The target was the Obg domain of the GTPase Obg from Chloroflexus aurantiacus. Its binding site consisted of a short strand and the loops around it.

Target sequence: TDFFDQATIVVRAGNGGNGAATFRREKYVPRGGPNGGDGGRGGHVYLIADPEYNTLLHFRYQRKFVAENGGHGGKNAMHGRNGTDVYVPVPPGTVVRATIDGVTYSVDLARPGQRLLAARGGRGGLGNIHFATSTRQAPRLAELGEPGQELTLELELKML

Starting minibinder, 63 residues: MSEIEKNIEKEVSKLEGITAEEIMRMLKPEIEEVESSKKSKSREFVLEFNGKTVYIELKKIVN

The binder's first strand lay alongside the target's, with Glu44, Val46 and Glu48 making backbone hydrogen bonds to target Leu144, Ala142 and Arg140, respectively. Between them, binder Phe45 and Leu47 rested on target Leu141, while the binder's second helix reached target Phe131 and Arg136. All structures and binding effects here were computed, and experiments might show something different.

The first mutant, R43Y+E48I, was expected to be a far weaker binder than the start. Binder Arg43 and Glu48 had formed salt bridges with target Glu143 and Arg140, near opposite ends of the paired strands. The mutant could not be placed reliably on the target, perhaps because both charge pairs went at once.

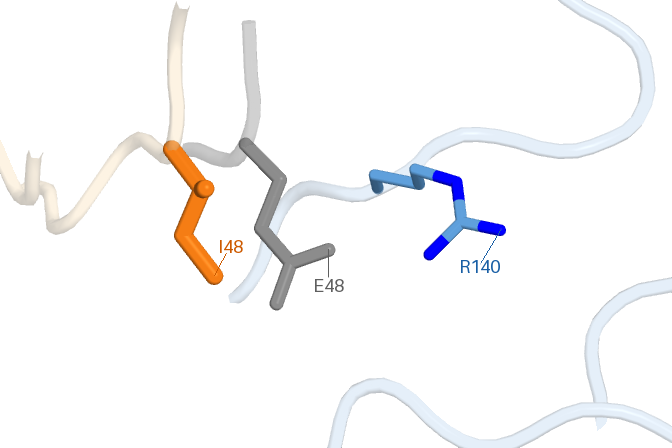
E48I near target Arg140, overlaid on the earlier pose, with the old side chain gray, the new one orange and the target blue. Only one of the repeated predictions is pictured each time, with dashes for its possible hydrogen bonds; the text goes by what most predictions agree on, which may be fewer bonds.

With K41I+E44R, predicted affinity rose, and this became the working design. Binder position 41 had no steady contact before or after. Arg44 kept the backbone bond and packing with target Leu144 and added a hydrogen bond to the backbone of target Gly145. Arginine's long, hydrogen-donating side chain offered a plausible explanation, although neither swap was tested alone.

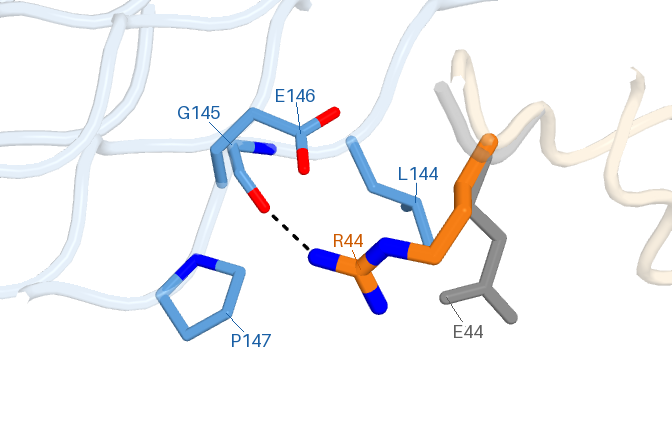
E44R beside target Leu144, Gly145, Glu146 and Pro147.

L27G+E30K, in the second helix, was expected to reduce affinity sharply. Binder Leu27 had only grazed target Arg136 and Leu141, while Glu30 lay against target Phe131 and paired with Arg136. No dependable complex emerged. Glycine tends to destabilize helices, and lysine may have repelled Arg136, so either swap could have contributed.

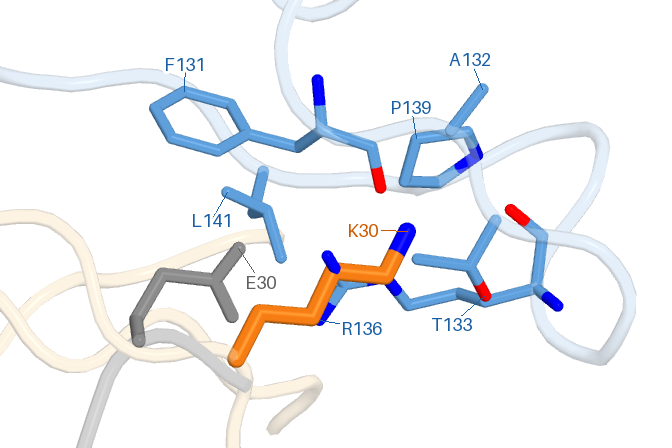
E30K overlaid on the earlier pose, near target Phe131, Arg136 and Leu141.

Predicted affinity fell steeply for R43I+F45M, and the binding position became uncertain. Binder Arg43 had paired with target Glu143, and the ring of Phe45 had sat among target Phe131, Leu141 and Glu143. Isoleucine cannot form a salt bridge, and flexible methionine may have been a poor substitute for a flat ring.

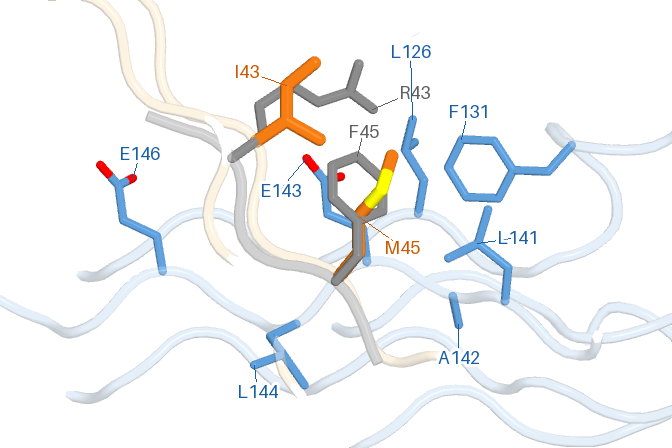
R43I+F45M with target Leu126, Phe131, Leu141 and Glu143.

L47M+E48Q left predicted affinity about the same, so the working design stayed. Met47 covered target Leu141 as leucine had. Gln48 lost the salt bridge to target Arg140 but kept the backbone bond and packing, while binder Met26 and Leu27 gained contact with target Arg136 and Leu141, respectively. That salt bridge therefore seemed dispensable, at least in this setting.

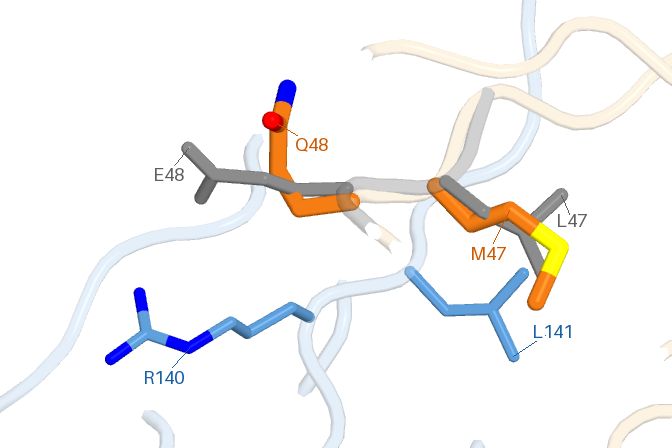
L47M+E48Q beside target Arg140 and Leu141.

The mutant E30D+L47P was expected to be a much weaker binder and had no trustworthy placement. Binder Leu47 had leaned on target Leu141 from within the paired strand, where proline, lacking a backbone NH, usually fits badly. Aspartate also shortened the side chain that had reached target Phe131 and Arg136.

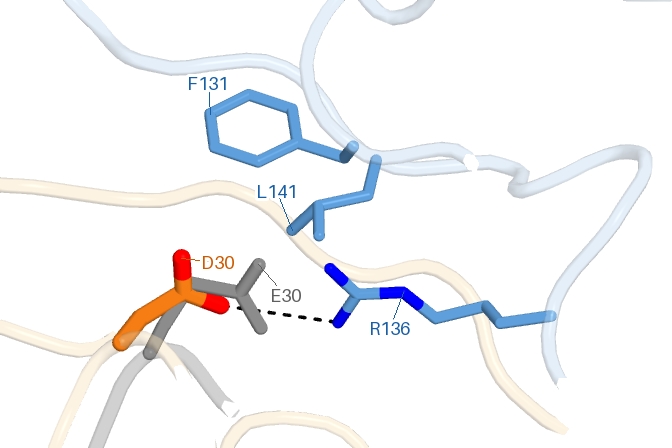
E30D with target Phe131, Arg136 and Leu141.

F45Y+E48R was expected to reduce affinity greatly, and no convincing bound arrangement was found. Tyrosine added a polar hydroxyl to the binder ring that had met target Phe131 and Leu141, where burying it could be costly. Arginine replaced the acidic partner of target Arg140 with a like charge.

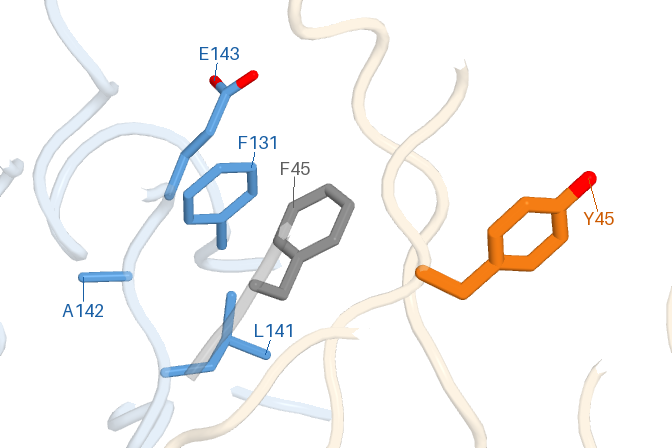
F45Y overlaid on the earlier pose, among target Phe131, Leu141, Ala142 and Glu143.

For R44H+F45T, predicted affinity fell a long way, leaving the complex poorly defined. Histidine was probably too short to copy the bond from binder Arg44 to target Gly145, and threonine offered target Phe131 and Leu141 little surface. Every swap of binder Phe45 had now fared badly, though always alongside another change.

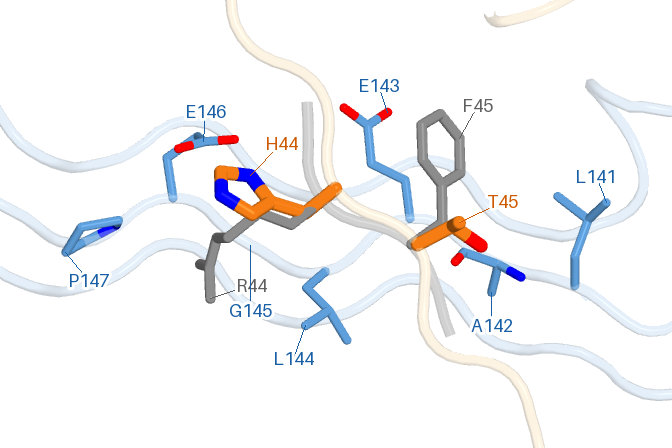
R44H+F45T overlaid on the earlier pose, along target Leu141 through Pro147.

S2T+N50K was expected to enhance affinity, and both swaps joined the working design. These binder loop positions made no lasting contact with the target in either form, and the salt bridge from binder Glu48 to target Arg140 disappeared. The contacts did not explain the gain.

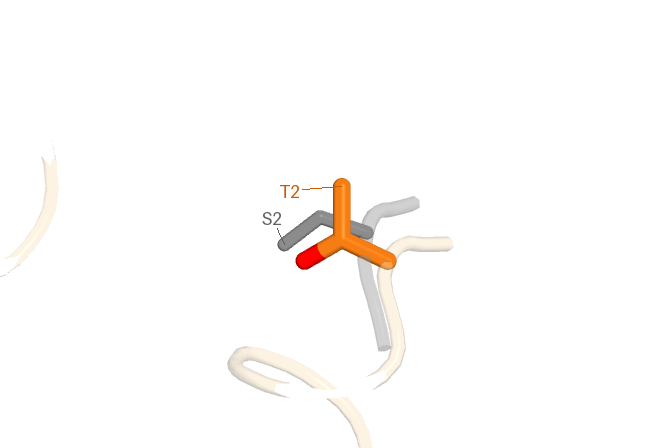
S2T, with no target residue near enough to draw.

With E30Q+S37A, the design was expected to be a far stronger binder, and the pair was carried forward. Binder Glu30 had touched target Phe131 and paired with Arg136, whereas neutral Gln30 lay against target Leu126. Loop position 37 had no steady contact either way.

Elsewhere, binder Met26 and Pro29 let go of target Arg136. Met26 settled against target Phe131 and Pro139, and binder Ile18 also reached Pro139. The helix appeared to have traded its hold on Arg136 for broader nonpolar packing, a plausible source of the gain that could not be assigned to either swap alone.

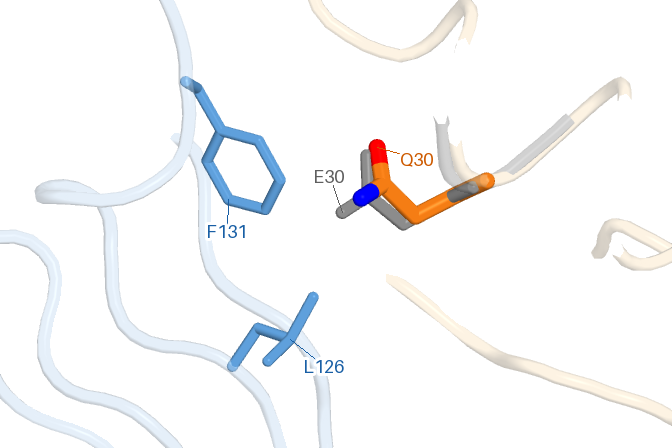
E30Q near target Leu126 and Phe131, with the preceding binder overlaid on the mutant's pose.

M26L+L27E made predicted affinity fall sharply, with no reliable placement. In the working design, binder Met26 and Leu27 both covered target Phe131 and Leu141, and Met26 also met Pro139. Glutamate would have brought a charge into this oily patch, and branched leucine may not have matched methionine's reach.

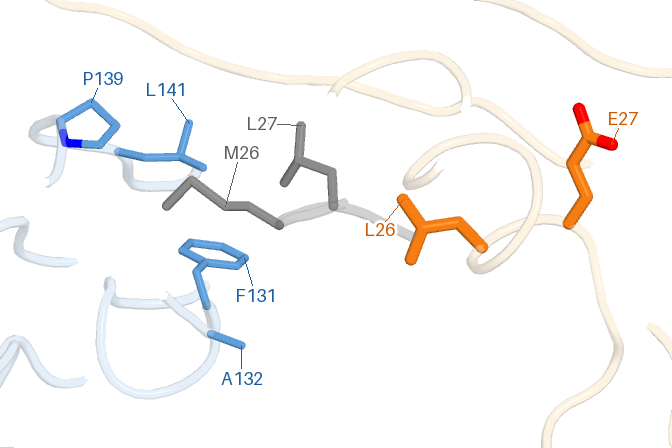
M26L+L27E overlaid on the earlier pose, facing target Phe131, Pro139 and Leu141.

The mutant L27Q+R43I was expected to be a far weaker binder, and its position on the target was unresolved. Glutamine put a polar group where binder Leu27 had met target Phe131 and Leu141, while isoleucine removed the salt bridge to target Glu143. Helix and strand may thus have been loosened together.

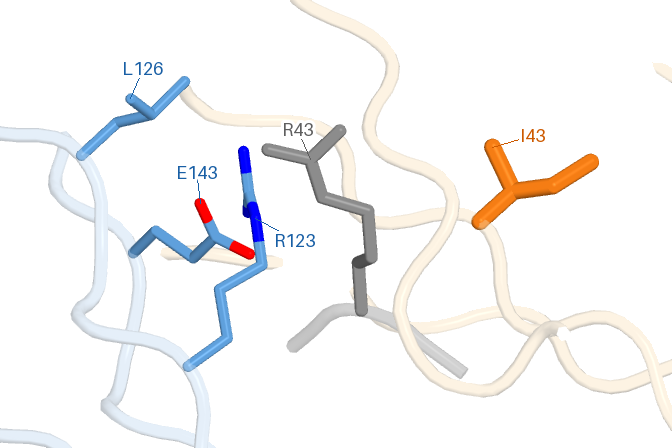
R43I overlaid on the earlier pose, near target Arg123, Leu126 and Glu143.

I23A+R43G was expected to reduce affinity severely and gave no credible complex. Binder Ile23 had only brushed target Pro139, so any cost of alanine may have arisen within the binder's own fold. Glycine at 43 gave up the charge pair with target Glu143 and probably made the strand more flexible.

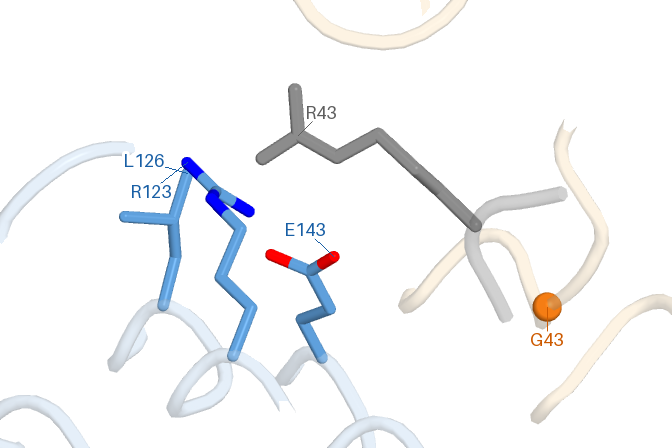
R43G overlaid on the earlier pose, beside target Arg123, Leu126 and Glu143.

With L47F+E48R, predicted affinity fell. Phe47 still touched target Pro139 and Leu141, and Arg48 kept the backbone bond and packing with target Arg140. However, the salt bridge to Arg140, present again in the working design, was lost, as were contacts from binder Met26 to target Phe131 and from binder Phe45 to target Ala142. Since methionine and glutamine had been tolerated here, ring bulk or charge repulsion seemed a likelier cause than the missing bridge alone.

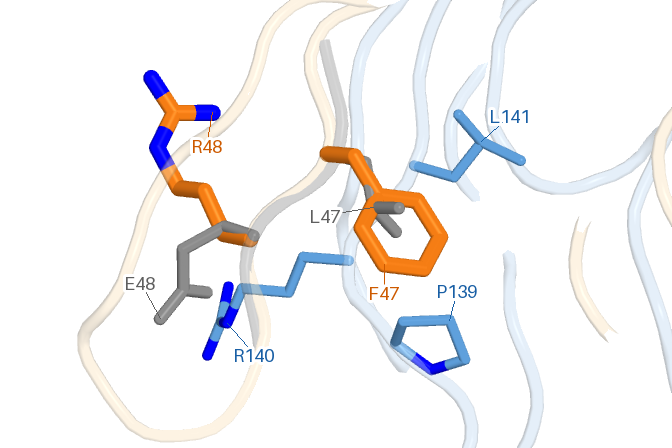
L47F+E48R along target Pro139, Arg140 and Leu141.

R43Y+F49Q was expected to be a weaker binder. Tyr43 exchanged the salt bridge for packing against target Arg123, Leu126 and Glu143, and binder Ser42 gained a backbone hydrogen bond to Arg123. Binder Phe49 had covered target Gln137 and Pro139, but Gln49 scarcely reached Pro139, and Phe45 lost touch with target Ala142. The new contacts apparently did not repay these losses, although a defined complex was possible without Arg43.

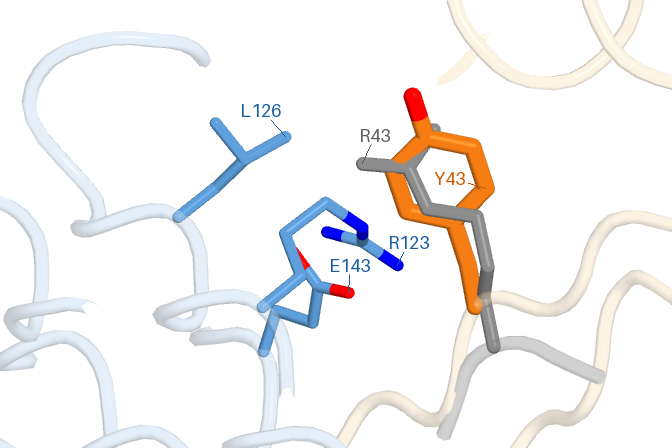
R43Y among target Arg123, Leu126 and Glu143.

Predicted affinity was essentially unchanged by Q30S+F49K, which was not kept. Ser30 retained little contact with target Leu126, and Lys49 replaced ring packing with a hydrogen bond to the backbone of target Gln137. Binder Glu33 gained a salt bridge to target Arg123, while binder Met26 and Arg43 added packing against target Thr133 and Glu143, respectively. These gains may have balanced the losses, suggesting that neither Gln30 nor Phe49 was indispensable.

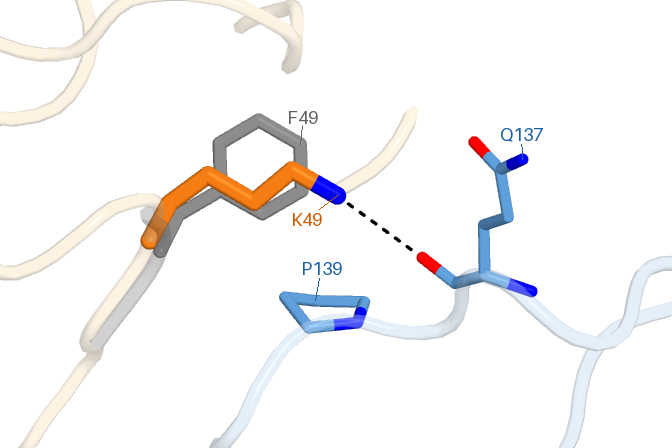
F49K beside target Gln137 and Pro139.

The best design overall carried S2T+E30Q+S37A+K41I+E44R+N50K. It was expected to be a far stronger binder than the start, and its interface was predicted with confidence.

Final sequence: MTEIEKNIEKEVSKLEGITAEEIMRMLKPQIEEVESAKKSISRRFVLEFKGKTVYIELKKIVN

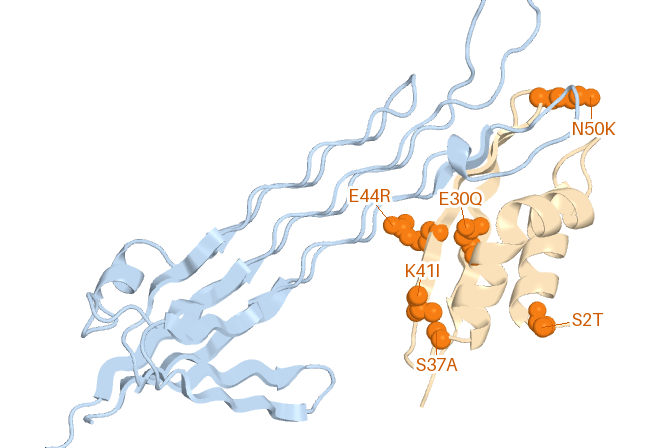
The final complex, with the target pale blue, the binder pale orange and side chains that differ from the start as orange spheres.

For this target, the predictions favored a binder strand paired through the backbones of positions 44, 46 and 48 with target Leu144, Ala142 and Arg140. Beside it, they favored nonpolar side chains over target Phe131, Pro139 and Leu141, supplied by binder Phe45 and Leu47 in the strand, Met26 and Leu27 in the helix, and Ile18 and Phe49 at the edge. Binder Val46 and Tyr55 covered target Leu144.

Around this core, the favored binder had arginine at 43 to pair with target Glu143, arginine at 44 to reach target Gly145, a neutral polar residue at 30, and glutamate or glutamine at 48. Because the swaps came in pairs, each preference remained an inference. With that caution, the predictions argued against replacing binder Phe45 or Arg43, putting glycine or polar residues at 27, interrupting the paired strand with proline, or facing target Arg140 with another positive charge.